The binder covered one side of a small bacterial protein, taking in an arginine-bearing helix, the turn after it and the neighbouring β-strands. The target was YcfA, a predicted RNA-binding protein of the HicA-like mRNA interferase family, and the binder was an antibody Fv. All structures and outcomes here came from computation, and none from measurement.

Target sequence: MPKLPVVSGAEVVRALERLGFVIVRQRGSHLVMRRGSAGCVVPNHRELKVGTLVGVLKQAGVSIEAFLEALHA

Starting Fv: VH: EVQLVESGGGLVQPGGSLRLSCEASEITISKYEMNWVRQAPGKGLEWVSIIFPSGSIYYADSVKGRFTISRDNSKNTMYLQMNSLRAEDTAVYYCAREGYNYGLDFWGQGTLVTVSS VL: QSVLTQPPSVSAAPGQKVTISCSGSSSNFGFYGVSWYQQLPGTAPKLLIYDDNKRPSGIPDRFSGSKSGTSATLGITGLQTGDEADYYCGTKELFSAELVFGGGTKLTVL

Predicted structure:
């Protein structure tokens, strides 16, 4: 399992947008994203805890490898 | 070195059409958000359109329905088809890569579009 | 008219420091980070600052950025005559994917 980086909510949103997700609404400090039937909620924090990042990726159905590729493209 | 080279600008009458090209080298454009930004003579920068790696496309309201962005990955080239051109579309058109955190880190040299009767 | 507000011009002598402001009005101002661009006469814009305060490779540390509330600031120290240019701030809108630029600030080095 590759080491997960320290990322902000905005960086997670950017990576997911590269993978075809779109922001559909904002709930307070959280952004709701969708790609067809897949979706997730991304907290708008300057630094996401690793567990939060893993949870977002699981919700989105996005592998860690796909996320890292999109993040660092 | 990364290069973006625009072409296809020129003089056209109102209501006319042009197709701009942006050919990239040293990067694969399908991996990045690619943008068109224009600058009317003596004026500031105005965003025109974006294409995402996913193929999602967005336009400025001022060009919706008239301009079409597209990408040919086999040629590593982005295009802007401009139809129903108006005098206010007169500008230098830049293509630009969106790199780190929505910054446009590479720009082409620009191509001039003049819409005049 | 620009959504982001910048002063139309600033000036300072060589060796001095100048700041250029960029004001937004949205509570989501700069969600994706504020960027700054330098445009030398007759050239394409060049990225100076991204993500509020980060410099791309090759940009000297005399260029700096900051953001607070609905305002962002570009700082330039040790001014050189070669810094005479137009400077633009930019940010992405949250829902439209629209990239918005300020109206630009002309820096004159006297």

Binder residues are marked HC (heavy chain) or LC (light chain), and unmarked residues belong to the target. Numbering runs sequentially along each chain and follows no antibody scheme. Each mutant was made from, and compared with, the parent sequence, meaning the best design up to that point.

The first mutant combined HC S54A and HC S56I in CDR-H2. HC Ser54 had grazed the end of the helix and the turn, from Glu17 to Gly20, while HC Ser56 had no lasting contact. Predicted binding was better than that of the starting design. HC Ala54 stayed in the same light contact, HC Ile56 packed against Gly20 and Val22, and LC Phe31 reached Gly9. A larger nonpolar side chain plausibly covered surface that serine had left open, though neither mutation was tested alone. Both entered the parent sequence.

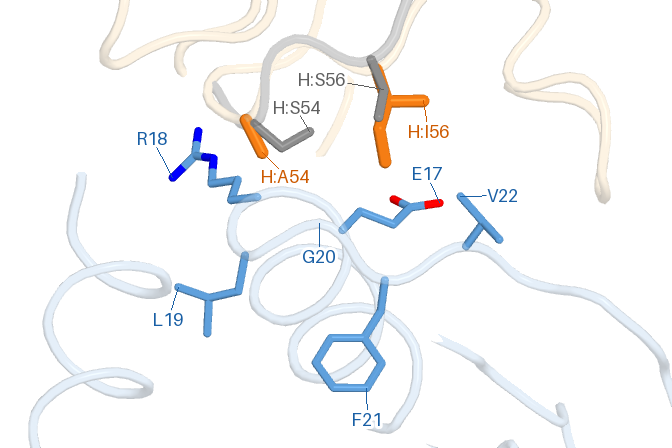
HC S54A and HC S56I beside target residues Glu17 to Val22, with old side chains in gray, new ones in orange and the target's residues in blue. Each close-up shows one of several predicted models, with close polar atoms joined by dashes; some don't hold up in repeat predictions, and the text doesn't count them.

HC E33W was paired with LC F95Q. HC Glu33 in CDR-H1 had formed salt bridges with Arg14 and Arg18, and LC Phe95 in CDR-L3 had rested on Ile23, Arg25 and Gln26. Applied to the parent sequence, the pair was predicted to disfavor binding strongly. No reliable complex emerged, so there were no new contacts to read. Losing the charge that complemented the helix, or the ring that covered the strand, could each have been responsible.

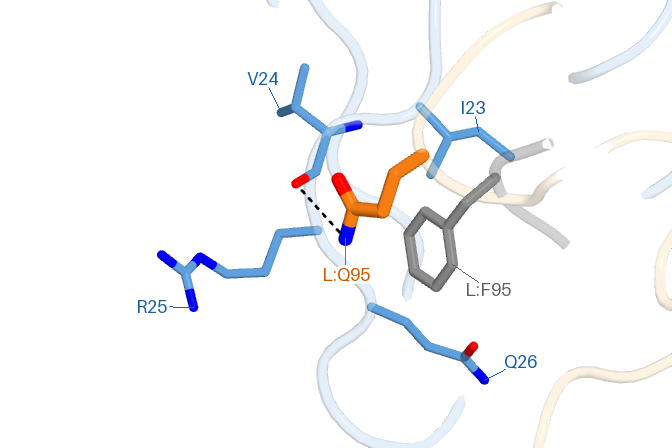
LC F95Q with target residues Ile23, Val24, Arg25 and Gln26.

HC Y32M replaced a CDR-H1 tyrosine that had leaned on Ala73, the target's last residue. It produced no net change in predicted binding. The methionine only brushed Arg18 and Ala73, which suggested that the ring's contact at this edge had contributed little. The parent sequence was kept.

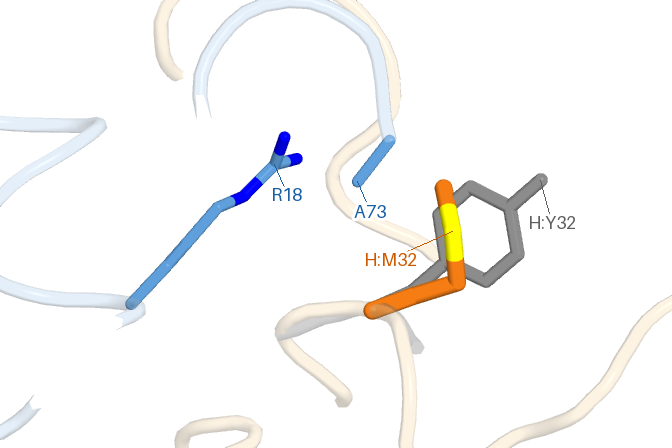
HC Y32M with target residues Arg18 and Ala73.

HC N101K changed a CDR-H3 asparagine that had been in faint contact with Glu11 and Arg14. With the lysine present, the modelled hold on the target stayed about the same. HC Lys101 found no stable partner, not even the oppositely charged Glu11, although elsewhere LC Tyr32 gained a hydrogen bond to Glu17 and LC Leu94 met Ile23. The position appeared peripheral, and the mutation was not retained.

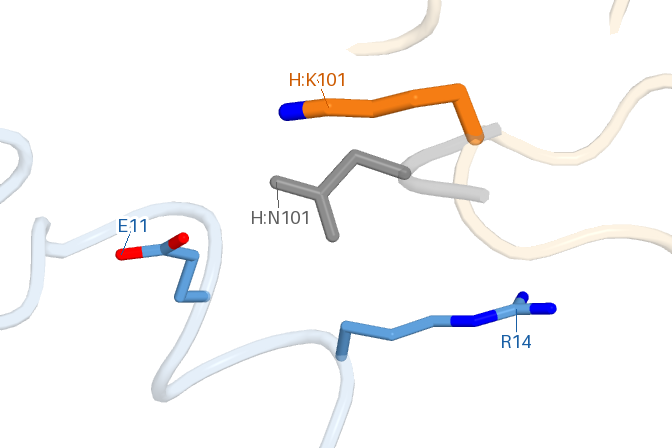
HC N101K with target residues Glu11 and Arg14.

The next mutant carried HC G99K and LC L94N. HC Gly99 in CDR-H3 had lightly touched Arg14, and LC Leu94 in CDR-L3 had lain against Leu31. Computed engagement was greatly reduced relative to the parent sequence. The Fv could not be placed on the target with confidence. Lysine would have brought bulk and positive charge next to an arginine, and asparagine would have weakened a hydrophobic contact, but the two effects could not be separated.

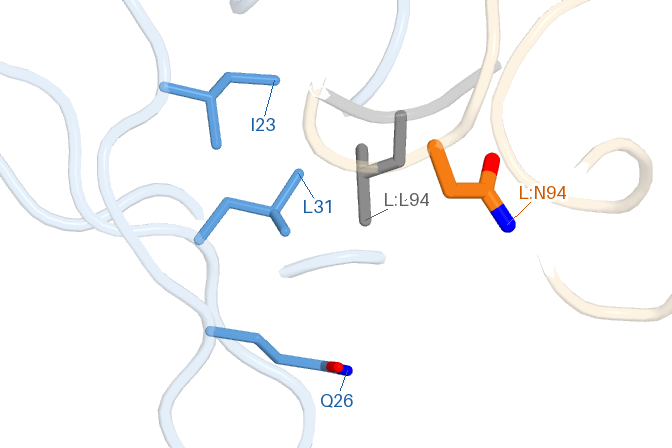
LC L94N with target residues Ile23, Gln26 and Leu31.

HC A54Y was combined with HC G99E. The alanine had skimmed Glu17 through Gly20, and the glycine had sat at the edge of Arg14. On taking these mutations, the binder was expected to be severely impaired. The prediction settled on no trustworthy arrangement. Glutamate might have paired with Arg14, yet mutants with either charge at HC position 99 had now fared poorly, perhaps because the loop needed glycine's small size or flexibility. Each carried a second mutation, however, and here tyrosine could equally have crowded the turn.

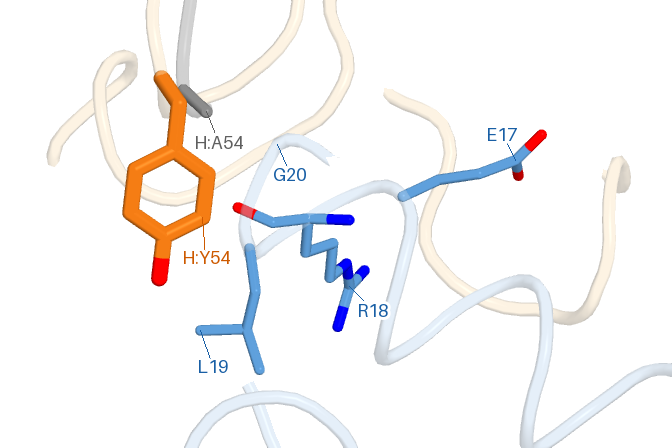
HC A54Y laid onto the parent's pose, beside target residues Glu17, Arg18, Leu19 and Gly20.

HC Y102D was introduced with LC L94Y. HC Tyr102 in CDR-H3 had packed against Arg14 and hydrogen-bonded to the backbone of Ala10 and Arg14, while LC Leu94 had contacted Leu31. The mutant was predicted to bind far worse than the parent sequence. Its binding mode was unresolved. Aspartate would have offered little packing surface and placed an acid near Glu17, although the bulkier residue at LC position 94 may also have contributed.

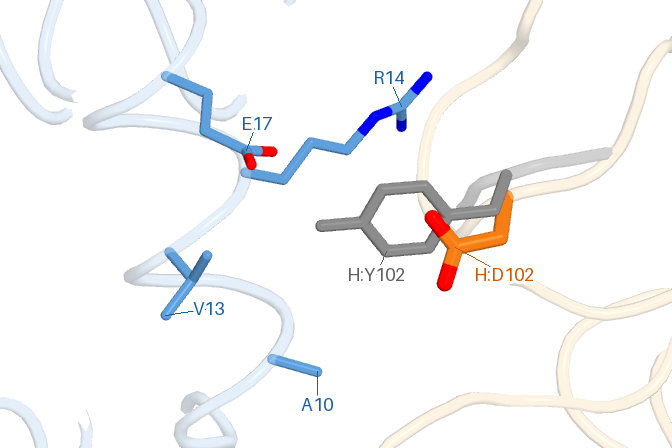
HC Y102D laid onto the parent's pose, beside target residues Ala10, Val13, Arg14 and Glu17.

HC E33T and LC F95L again altered the glutamate that bridged Arg14 and Arg18 and the phenylalanine that covered Ile23, Arg25 and Gln26. Together they heavily disfavored binding in the model. No dependable complex was obtained. Leucine preserved hydrophobic character and threonine avoided tryptophan's bulk, so the acid, the aromatic ring or both seemed to matter specifically.

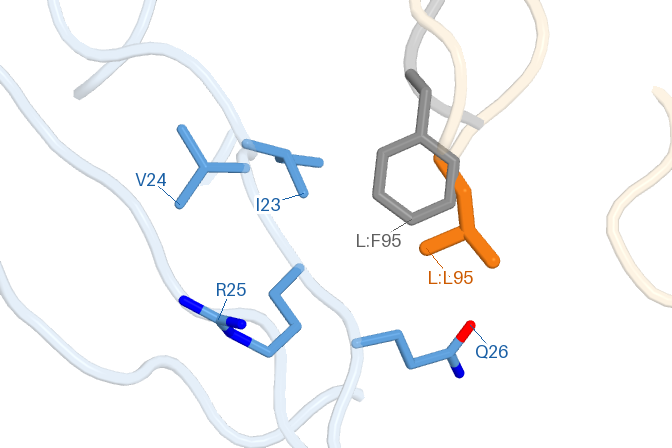
LC F95L with target residues Ile23, Val24, Arg25 and Gln26.

HC Y102E was tested alone, replacing the ring that lay on Arg14 and the hydroxyl that bonded to the helix backbone. It produced a large loss in predicted binding. The model gave no credible placement, and this time a single mutation accounted for the result. Although Arg14 offered an opposite charge, repulsion from Glu17 and the loss of packing and of a hydrogen-bond donor probably outweighed it.

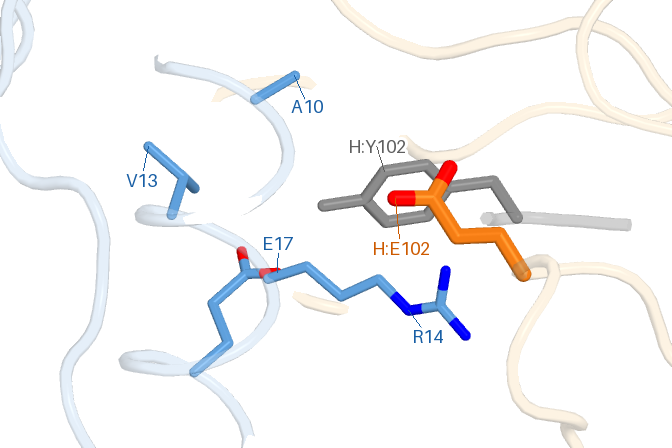
HC Y102E with target residues Ala10, Val13, Arg14 and Glu17.

HC I56L and HC Y102R came next. The isoleucine had covered Gly20 and Val22, and the tyrosine had engaged Ala10 and Arg14. With both mutations present, the predicted hold on the target was essentially unchanged. HC Leu56 kept the isoleucine's partners. HC Arg102 packed against Arg14 despite their like charges and formed a salt bridge with Glu17. The light chain exchanged some contacts, with LC Phe31 leaving Gly9 and Val13 and LC Tyr32 taking up Val13. Pairing with Glu17 may have offset the repulsion, consistent with this site tolerating a base more readily than an acid. The parent sequence stood.

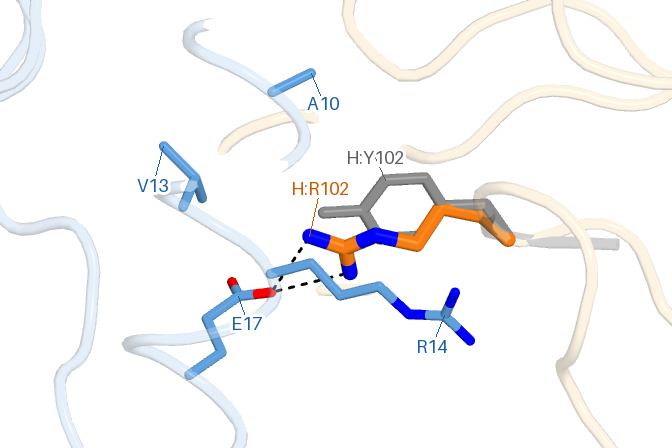
HC Y102R with target residues Ala10, Val13, Arg14 and Glu17.

LC F31P was paired with LC L94I. LC Phe31 in CDR-L1 had spread across Gly9, Ala10, Val13, Leu31 and Asn44, and LC Leu94 had shared Leu31 with it. Modelled engagement was reduced relative to the parent sequence. LC Pro31 retained only Leu31, LC Ile94 lay against Gln26 instead of Leu31, and LC Tyr32 gained a hydrogen bond to Glu17. Thinner coverage of the hydrophobic patch between helix and sheet was a likely cause, to which either mutation could have contributed.

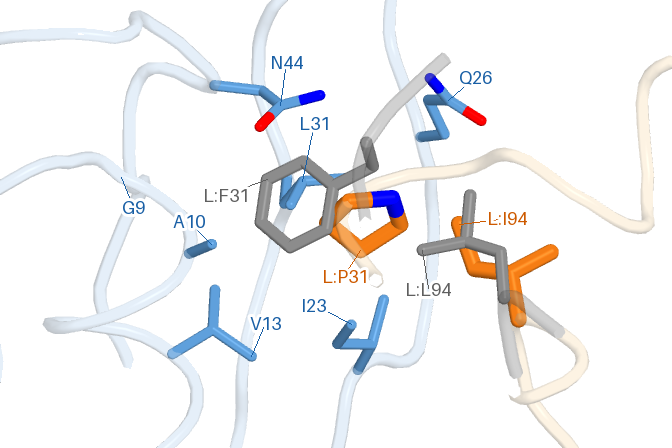
LC F31P and LC L94I with target residues including Ala10, Val13, Gln26, Leu31 and Asn44.

HC F52V was combined with LC A97P. HC Phe52 in CDR-H2 had pressed against Glu17, while LC Ala97 in CDR-L3 had no persistent contact. The binder's predicted engagement was greatly enhanced. HC Val52 packed against Arg18, and LC Pro97 reached Val22. HC Ala54 now formed a backbone-to-backbone hydrogen bond with Arg18 and packed against Leu19, and HC Ile56 reached Arg35. In exchange, HC Tyr32 left Ala73, HC Glu33 stopped packing on Arg18, and HC Glu98 lost its backbone hydrogen bond to Arg14. The smaller valine may have let CDR-H2 settle onto the helix end, while proline added nonpolar contact and perhaps stiffened its loop. Their shares were unknown, and both joined the parent sequence.

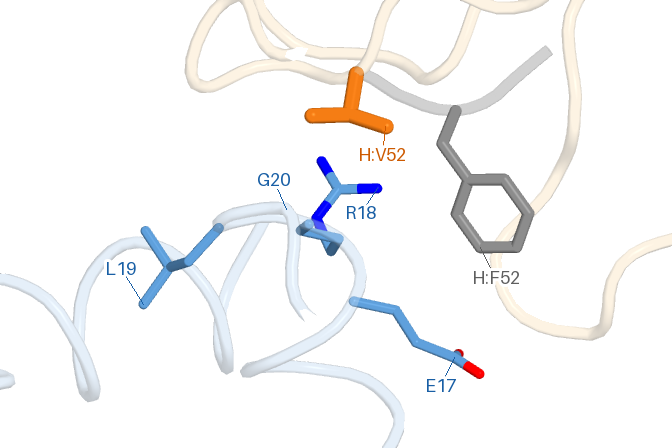
HC F52V with target residues Glu17, Arg18, Leu19 and Gly20.

HC Y102H was made on this new parent, in which the tyrosine lay against Arg14 and Glu17 and hydrogen-bonded to the latter. Predicted binding was better. Histidine kept both the Arg14 packing and the Glu17 hydrogen bond, as suits a compact ring that can act as a donor. However, salt bridges from HC Glu33 to Arg18 and from HC Glu98 to Arg14 disappeared, as did the contact of LC Phe31 with Asn44, so the contacts did not explain the gain. The mutation was carried forward.

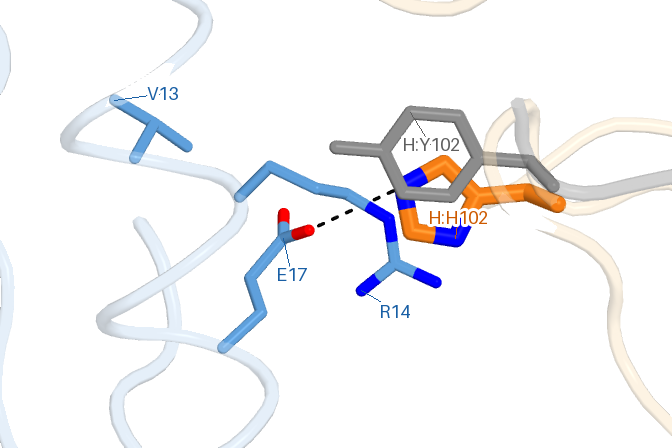
HC Y102H with target residues Val13, Arg14 and Glu17.

LC F31Y and LC Y32M changed adjacent CDR-L1 rings. LC Phe31 had covered Val13, Ile23 and Leu31, and LC Tyr32 had packed against Glu17 and Ile23 while hydrogen-bonding to Glu17. Applied to the parent sequence, they were predicted to disfavor binding sharply. The Fv shifted on the target, leaving LC Tyr31 with only Leu31 and LC Met32 scarcely reaching its partners. HC Val52 and HC Tyr100 came off Arg18, and LC Phe95 lost its backbone hydrogen bond with Ile23. Methionine could not replace the bond to Glu17, and the added hydroxyl at LC position 31 may have suited the nonpolar patch poorly.

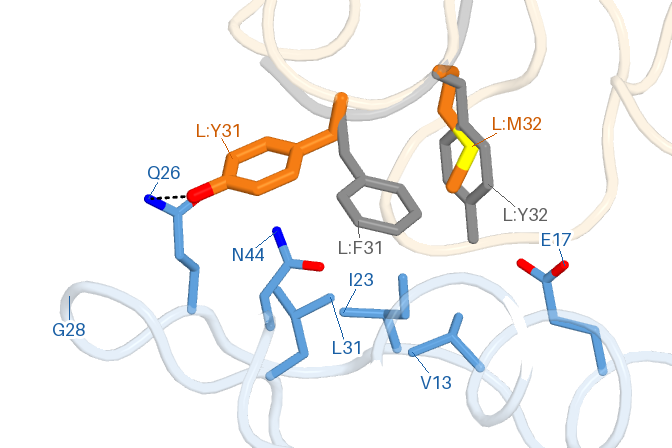
LC F31Y and LC Y32M with target residues including Val13, Glu17, Ile23 and Leu31.

HC Y100H was introduced with LC F95R. HC Tyr100 in CDR-H3 had lain on Arg14 and Arg18, and LC Phe95 had stretched along Ile23 to Gln26. The pair produced a large loss in computed binding. Both positions kept their backbone hydrogen bonds, to Arg14 and Ile23 respectively. HC His100 still packed against Arg14 but traded its packing on Arg18 for a hydrogen bond, and LC Arg95 packed only against Val24. The backbone bonds were apparently insufficient without broad aromatic coverage, and a positive charge near Arg25 may have added to the cost.

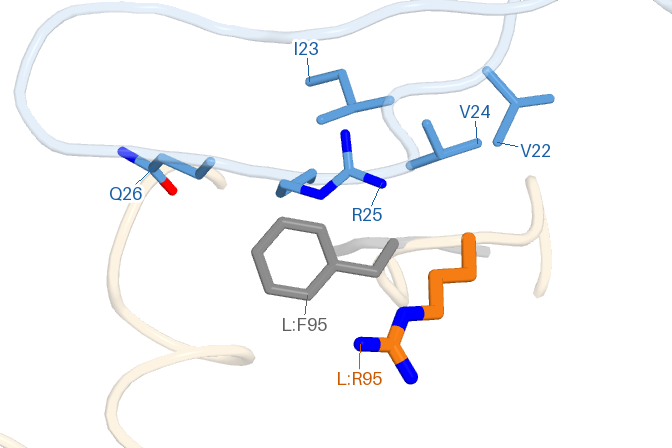
LC F95R with target residues Val22 to Gln26.

HC P53D replaced a CDR-H2 proline that had rested against Arg18. With aspartate present, the hold on the target was predicted to loosen markedly. No well-defined complex remained. An acid beside arginine could in principle have formed a salt bridge, but the proline's nonpolar contact and its restraint of the loop probably mattered more.

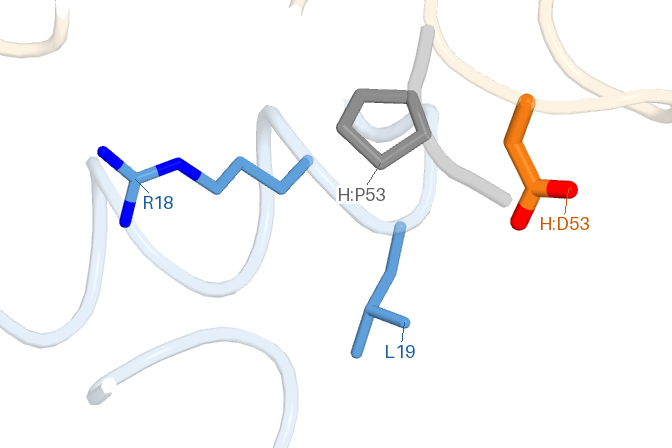
HC P53D laid onto the parent's pose, beside target residues Arg18 and Leu19.

The best design overall carried HC F52V, HC S54A, HC S56I, HC Y102H and LC A97P. It was predicted to bind far better than the starting Fv, with a confidently modelled interface.

Final Fv: VH: EVQLVESGGGLVQPGGSLRLSCEASEITISKYEMNWVRQAPGKGLEWVSIIVPAGIIYYADSVKGRFTISRDNSKNTMYLQMNSLRAEDTAVYYCAREGYNHGLDFWGQGTLVTVSS VL: QSVLTQPPSVSAAPGQKVTISCSGSSSNFGFYGVSWYQQLPGTAPKLLIYDDNKRPSGIPDRFSGSKSGTSATLGITGLQTGDEADYYCGTKELFSPELVFGGGTKLTVL

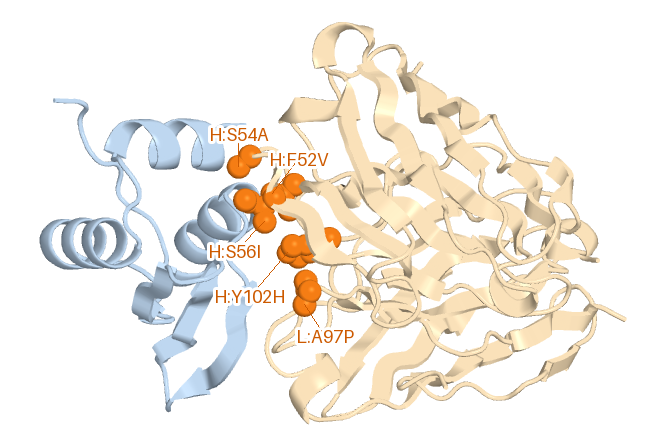
The whole final complex, with the target in pale blue, the binder in pale orange and the side chains that differ from the start as orange spheres.

On the helix, the predictions favored meeting Arg14 with an acid at HC position 33, glycine at HC 99 and a tyrosine at HC 100 that also covered Arg18. Glu17 was well served by hydrogen-bond donors, namely LC Tyr32 and a residue at HC 102, where histidine did best. Around Arg18, Leu19 and Gly20, they favored a compact nonpolar CDR-H2 made of HC Val52, HC Pro53, HC Ala54 and HC Ile56. On the strand side, they favored LC Phe31 over Val13, Ile23 and Leu31, LC Phe95 along Ile23 to Gln26, and nonpolar contacts from LC Leu94 on Ile23 and LC Pro97 on Val22. Many of these preferences rested on paired mutations, while HC positions 32 and 101 tolerated the single changes tried.

The clearest things to avoid were acids at HC positions 53 and 102, despite the nearby arginines. Mutants that put a charged side chain at HC 99 or replaced the light chain's contacting rings also fared poorly. In these predictions, the target favored close packing and well-placed hydrogen bonds over added charge.